Biochemist: The target is a bacterial (S)-ureidoglycine aminohydrolase cupin domain-containing protein: MELSKSNLFTWPIWSCKVSEFPWTYGDKESCYLLEGEVIVTTAFEEVKIQAGDFVVFPKGLSCRWNVLNPVRKHYSFG

The starting antibody Fv, numbered sequentially along each chain, is: VH: EVQLVESGGGLVKPGGSLRLSCAASGFTFSYYLMHWVRQAPGKGLEWVSSIDRSDGLTYYADSVKGRFTISRDNSGNSLFLQMNSLRVEDTAVYYCARLGIKDGRHDRRSSFGNWGQGTLVTVSS VL: QSVLTQTPSASGTPGQRVTISCSGSRSNIEDGDVYWFQQFPGAAPQLLIYRNDKRASGVPARFSGSKSDTSASLAISGLRSEDEAHYYCAAGDFSKNQGVFGGGTKVTVL

Predicted structure:
């Protein structure tokens, strides 16, 4: 349930400059944005994610990331 | 004022093709995910397809995969649906839609739920 | 067949509360956001509720949305004759990477 959240700052960090790219999640990904702002577009809707947000991306999700401000995030698969 | 105007519907025989167009105005078209949604006469709404803002990612309902192709021309503010290998069950009013954006850098006052008036496609021998 | 299941009809008298249900799955209603559309005969649909419980611009407060687990609900309190329409729930489905609609509910005002 929330075990991964209690350990979240031990998760690896990923960084990304302003950019736009497609992505398909091969596994569920939990992430916490430390910095940045991104719009994630899916088949049906768009979601804005920014610093301080904790988000779970389900396995199999096909989307596009539009990084509006450079991102740093902790992430964990599974 | 946001407007979405569909065109290109008509009568076609099974196995035939049609290309639908949607002219968009009143908003910055290139910022938005766009949809086609259809409604068979007397039936409910069925989501058909969507395309992201840069036309790099497209999504389709199972019922139309391999037969329909969504595309867009952002400089011309236009959305398209190429429909091939049409079947009687594709008979419907086809709506162009912008179903909203929750938040965005480009649209702090975005409209939600914009639909055209639809264009009728009849597939009949 | 619709991926989201709605009861086909609901009715009430003016002033009553009517509730419409929409059943889905983890990959759509639970994990995603639910939208509700209103459609009058001969007209295009109009957005009523977005992100589960938020009213679109101009939508009266008597319309409210909610969701729990894999089910969503639209409630119309203080039912009025102008509320007679078809109502559709919709969501993204993240396992199929598609949009999905319910089959619709016809609301009749008696």
């Amino acid at each position: 349930m929330e075990l991964s959240k209690s350990n979240l700052f031990t998760w690896p960090i990923w960084s990304c400059k302003v950019s736009e790219f497609p992505w398909t999640y091969g596994d569920k990904e939990s992430c916490y944005l430390l910095e940045g702002e991104v719009i994630v577009t899916t088949a049906f809707e768009e979601v804005k994610i920014q610093a301080g947000d904790f988000v779970v991306f389900p396995k199999g999700l096909s989307c596009r990331w539009n990084v509006l401000n450079p991102v740093r995030k902790h992430y964990s698969f599974g | 004022e946001v407007q979405l105007v569909e065109s290109g519907g008509g009568l076609v025989k099974p196995g035939g093709s049609l290309r639908l167009s949607c002219a968009a105005s009143g908003f910055t078209f290139s910022y938005y995910l766009m949809h086609w949604v259809r409604q068979a006469p007397g039936k409910g709404l069925e989501w058909v397809s969507s395309i992201d803002r840069s036309d790099g990612l497209t999504y389709y309902a199972d019922s139309v995969k391999g037969r329909f192709t969504i595309s867009r021309d952002n400089s011309g503010n236009s959305l398209f649906l190429q429909m091939n290998s049409l079947r009687v069950e594709d008979t419907a009013v086809y709506y162009c839609a912008r179903l909203g954006i929750k938040d965005g850098r480009h649209d702090r006052r975005s409209s939600f739920g914009n639909w055209g008036q639809g264009t009728l496609v009849t597939v009949s021998s | 067949q619709s991926v989201l299941t709605q009861t086909p009809s609901a009715s009430g008298t003016p002033g009553q509360r009517v509730t419409i249900s929409c059943s889905g799955s983890r990959s759509n209603i639970e994990d995603g956001d639910v939208y509700w559309f209103q459609q009058f005969p001969g007209a295009a649909p109009q957005l009523l509720i977005y992100r589960n419980d938020k009213r679109a611009s101009g939508v009266p407060a008597r319309f409210s949305g909610s969701k729990s687990d894999t089910s969503a609900s639209l409630a119309i309190s203080g039912l009025r004759s102008e509320d007679e329409a078809h109502y559709y729930c919709a969501a993204g489905d993240f396992s199929k990477n598609q949009g999905v609609f319910g089959g619709g509910t016809k609301v009749t005002v008696l």

Structural biologist: All structures and outcomes here come from computation rather than experiment.

Biochemist: What does heavy-chain G56V + G100A do?

Structural biologist: G56 grazes target R64, and G100 has no stable contact. The variant ranks worse. Neither new side chain adds packing, and heavy-chain Y59 loses a hydrogen bond to target S62, though backbone bonds form elsewhere. The cause is unclear.

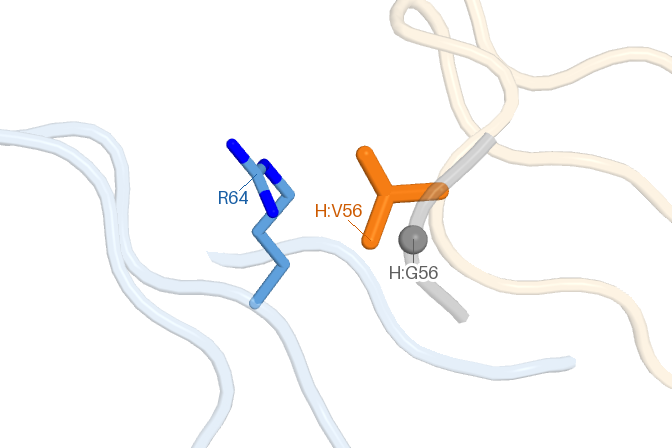
Heavy-chain G56V near target R64, with the old side chain gray, the new one orange and the target blue. Here and below, any dashes link polar atoms that lie close in one sampled model; only those that persist from model to model count as bonds in the text.

Biochemist: And heavy-chain G56L with light-chain G92A + N97Y?

Structural biologist: G56 brushes target R64 and G92 target F44, while N97 hydrogen-bonds to the target backbone at G60 and S62. Predicted affinity falls sharply. No reliable pose emerges, so losing asparagine's bonds is only a possible explanation.

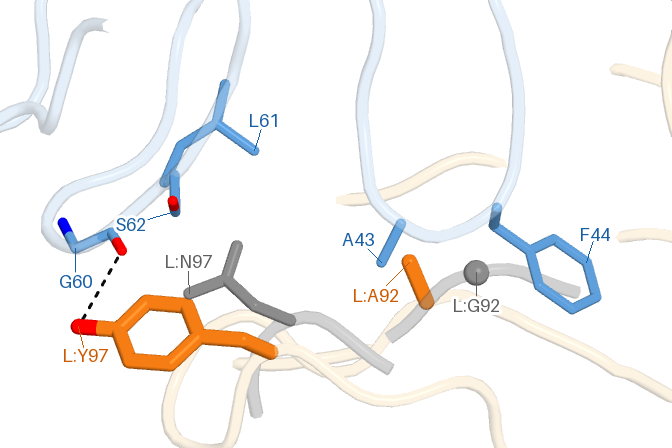
Light-chain G92A + N97Y with target F44, G60 and S62.

Biochemist: How about heavy-chain L33F + H35L?

Structural biologist: L33 lies against target T41, F44, E45 and E46, and H35 hydrogen-bonds to F44's backbone. The pair is expected to hurt. Phenylalanine keeps only T41, and leucine touches F44 but cannot supply the bond, so shape and polarity may both suffer.

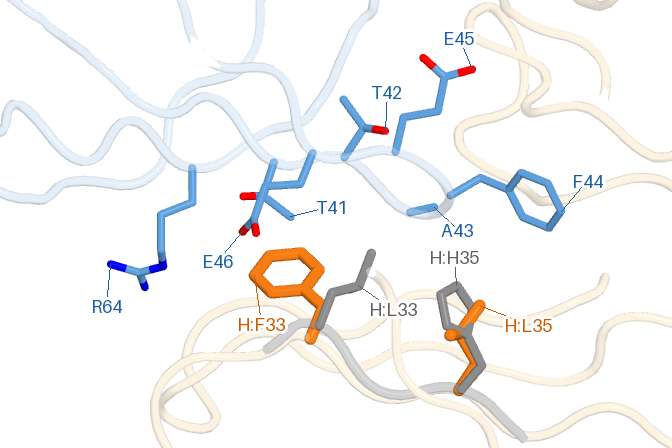
Heavy-chain L33F + H35L beside target T41 and F44 to E46.

Biochemist: What happens with heavy-chain S50I + G104L?

Structural biologist: S50 hydrogen-bonds to the backbone of target A43, and G104 skims target I39 and K48. This ranks far worse. I50 packs against target A43 and F44, and L104 against V47 and D53, but the backbone bonds from heavy-chain positions 50 and 35 disappear. Packing probably cannot replace them.

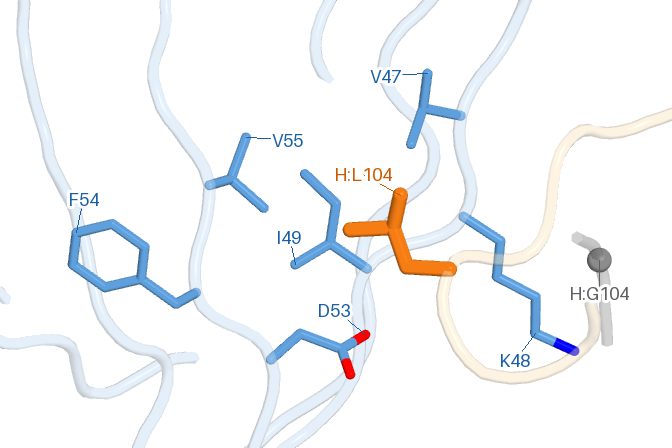
Heavy-chain G104L near target V47 and D53, with the old binder overlaid on the new pose.

Biochemist: And heavy-chain Y31K with light-chain G99M?

Structural biologist: Y31 is just within reach of target E46, and G99 of target F44. The variant is inferior by the score. K31 adds no salt bridge. M99 presses on F44, which loses contacts with heavy-chain H35 and W47 and light-chain Y35, suggesting a crowded pocket.

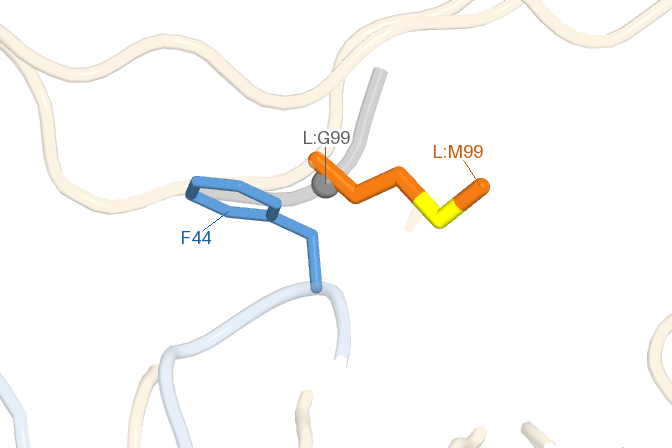
Light-chain G99M beside target F44.

Biochemist: What about heavy-chain L57S + L99N?

Structural biologist: L57 covers target P22, C63 and R64, and L99 meets target F44. Predicted affinity falls. S57 hardly reaches R64, and N99 contacts target E45 instead of F44. Both patches likely miss their hydrophobic cover.

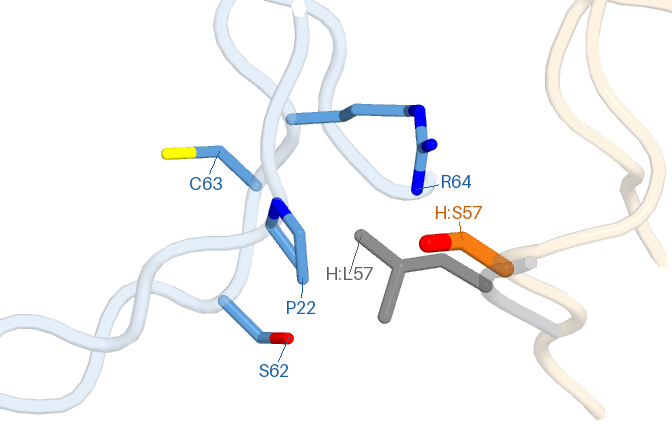
Heavy-chain L57S with target P22, C63 and R64.

Biochemist: How does heavy-chain G104A with light-chain Q98A fare?

Structural biologist: G104 lightly touches target I39 and K48, and Q98 target A43 and F44. This ranks better and becomes the parent sequence. A98 stays peripheral, while A104 packs against target I49 and D53 and bonds backbone to backbone with K48. Alanine may steady CDR-H3 along that strand, though either mutation could contribute.

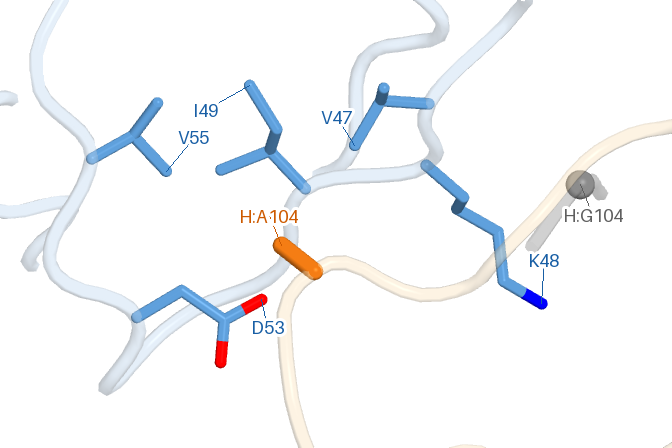
Heavy-chain G104A with target K48, I49 and D53, the old binder overlaid on the new pose.

Biochemist: And heavy-chain D52E with light-chain F94W?

Structural biologist: D52 forms a salt bridge with target R64, and F94 rests on target P58 and L61. The changes are expected to hurt. E52 keeps the bridge and W94 adds target G60, but heavy-chain S54 and Y59 lose hydrogen bonds. The larger residues may displace their neighbors.

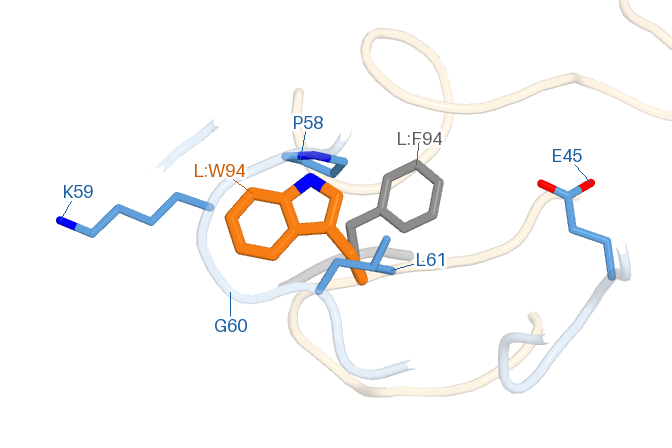
Light-chain F94W against target P58, G60 and L61.

Biochemist: What of heavy-chain K102V with light-chain D33S?

Structural biologist: K102 makes a salt bridge to target E45 and backbone bonds to target E46 and K48, while D33 puts a negative charge near E45. Predicted affinity rises, and both mutations are kept. V102 gives up the bridge but retains the backbone bonds and packing on target V47. Valine suits extended strands, and serine plausibly relieves the repulsion.

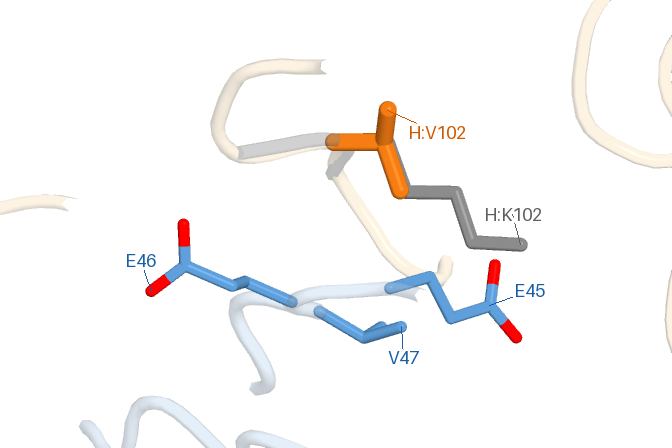
Heavy-chain K102V alongside target E45, E46 and V47.

Biochemist: And heavy-chain D52T + I101Y + R109K?

Structural biologist: D52 pairs with target R64, I101 lies on target I39 and E46, and R109 sits near the similarly charged target K48. The combination ranks worse. T52 touches target T41 but loses the salt bridge, Y101 only grazes E46, and K109 has no lasting contact. The lost bridge and packing are likely causes.

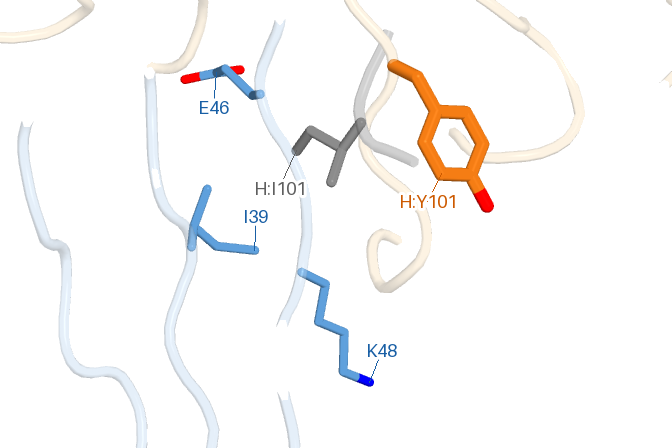
Heavy-chain I101Y near target I39 and E46.

Biochemist: What comes of heavy-chain Y32W + L57I with light-chain Y35F?

Structural biologist: Y32 skims target E46, L57 covers target P22, C63 and R64, and Y35 packs against target F44 and E45, hydrogen-bonding to the latter. The result is far inferior by the score. All three positions keep their nonpolar contacts, but F35 lacks the hydroxyl for E45. That makes it the main suspect, though heavy-chain Y59 also loses a hydrogen bond.

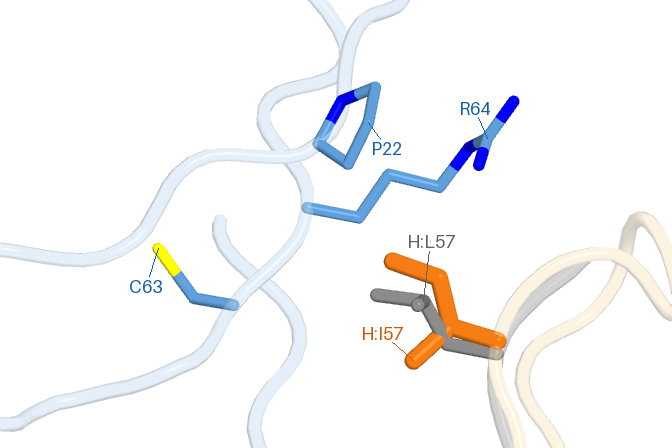
Heavy-chain L57I against target P22, C63 and R64.

Biochemist: How about heavy-chain S54Q + G56E with light-chain A98Y?

Structural biologist: All three make glancing contacts: S54 with target E20 and R64, G56 with R64, and A98 with target A43. The variant ranks about level, and the parent sequence stays. Q54 hydrogen-bonds to E20, E56 forms a salt bridge with R64, and Y98 adds little. Competition with water may cancel those polar gains.

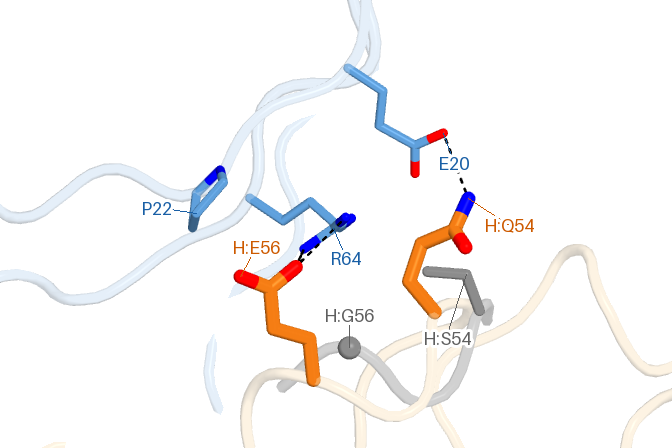
Heavy-chain S54Q + G56E with target E20, P22 and R64.

Biochemist: And heavy-chain Y32S + Y59N with light-chain R51Y?

Structural biologist: Y59 spans target T42, A43 and S62, hydrogen-bonding to the last, while Y32 brushes target E46 and R51 target V47. Predicted affinity falls. S32 remains marginal, Y51 has no stable contact, and N59 keeps only A43. Asparagine is probably too short to replace the ring.

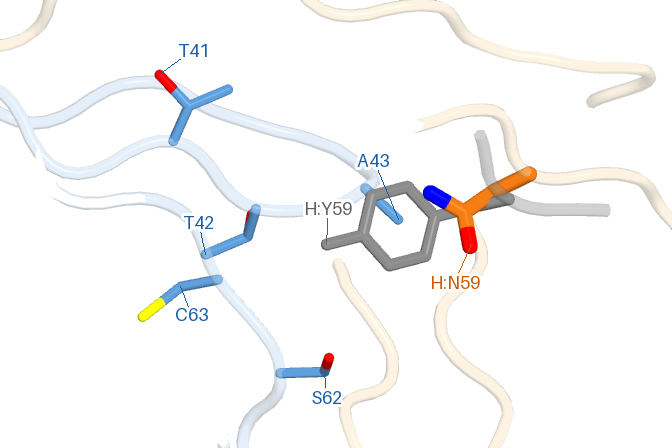
Heavy-chain Y59N near target T42, A43 and S62.

Biochemist: What does light-chain G92H + F94Y do?

Structural biologist: G92 scarcely meets target F44, and F94 sits on target P58 and L61. Predicted affinity is essentially unchanged, so neither mutation is kept. H92 packs against target T42, A43 and F44, and Y94 retains the old contacts, but light-chain D31 leaves P58. Gains and losses may balance.

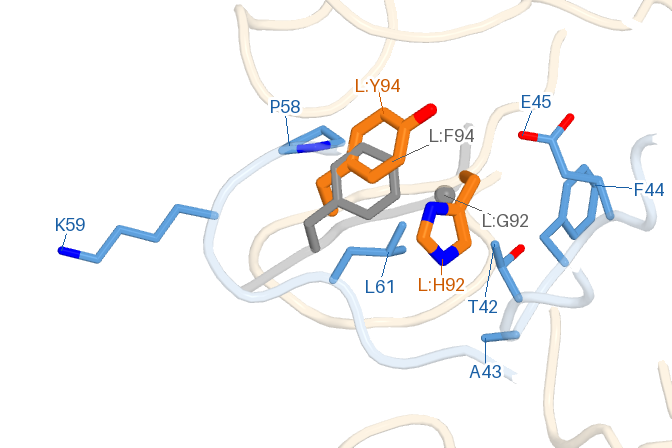
Light-chain G92H + F94Y with target T42 to F44, P58 and L61.

Biochemist: And heavy-chain R109D with light-chain G32M + G92H?

Structural biologist: R109 lies near the positive charge of target K48, G32 has no steady partner, and G92 grazes target F44. This is superior by the score and becomes the parent sequence. H92 again covers target T42 to F44, M32 reaches target L61, and D109 makes no stable contact. Added packing and reduced repulsion may outweigh the loss of heavy-chain Y59's hydrogen bonds to target S62.

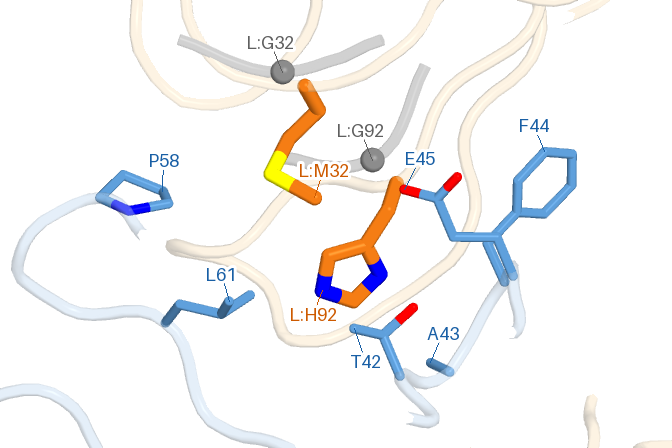
Light-chain G32M + G92H with target T42 to F44 and L61.

Biochemist: What about light-chain H92Y + A98Q?

Structural biologist: H92 lies along target T42 to F44, and A98 just touches target A43. The variant ranks worse. Q98 stays peripheral. Y92 adds target L61 and a hydrogen bond to target S62's backbone, but heavy-chain W47 loses target A43 and light-chain F101 loses F44. The bigger ring may disturb the pocket, though restoring glutamine could also matter.

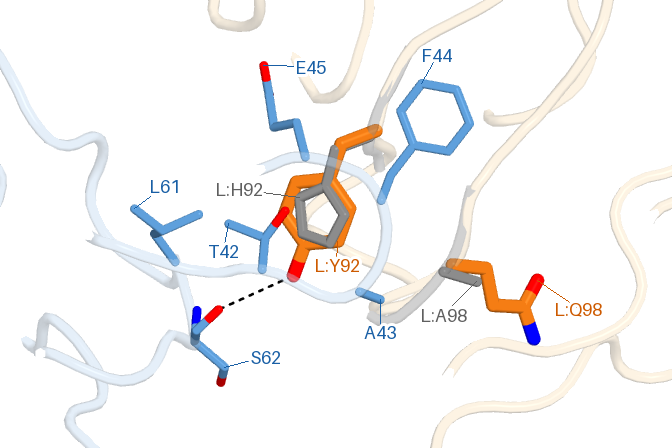
Light-chain H92Y + A98Q with target A43, F44, L61 and S62.

Biochemist: Which design comes out best overall?

Structural biologist: The one with heavy-chain K102V + G104A + R109D and light-chain G32M + D33S + G92H + Q98A. It ranks far better than the start, with a confidently predicted interface: VH: EVQLVESGGGLVKPGGSLRLSCAASGFTFSYYLMHWVRQAPGKGLEWVSSIDRSDGLTYYADSVKGRFTISRDNSGNSLFLQMNSLRVEDTAVYYCARLGIVDARHDRDSSFGNWGQGTLVTVSS VL: QSVLTQTPSASGTPGQRVTISCSGSRSNIEDMSVYWFQQFPGAAPQLLIYRNDKRASGVPARFSGSKSDTSASLAISGLRSEDEAHYYCAAHDFSKNAGVFGGGTKVTVL

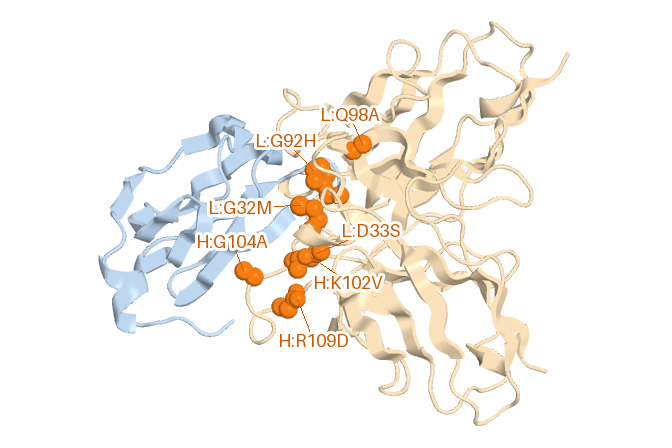
The final complex, with the target pale blue, the binder pale orange and the changed side chains as orange spheres.

Biochemist: So what does this target want from a binder?

Structural biologist: The predictions favor a snug pocket around target F44, lined by heavy-chain L33, H35, W47 and L99 and light-chain Y35 and H92. Polar anchors accompany it: heavy-chain H35 and S50 to the target backbone, light-chain Y35 to target E45, and heavy-chain D52 to target R64. They also favor compact heavy-chain V102 and A104 pairing with the target's E46 to K48 strand, hydrophobic or aromatic cover from heavy-chain L57 and Y59, and light-chain M32 and F94 on target L61.

Mutations came in groups, so individual roles remain inferences. The patterns to avoid are crowding the pocket, trading its hydrogen bonds for hydrophobic bulk, and placing like charges beside target E45 or K48.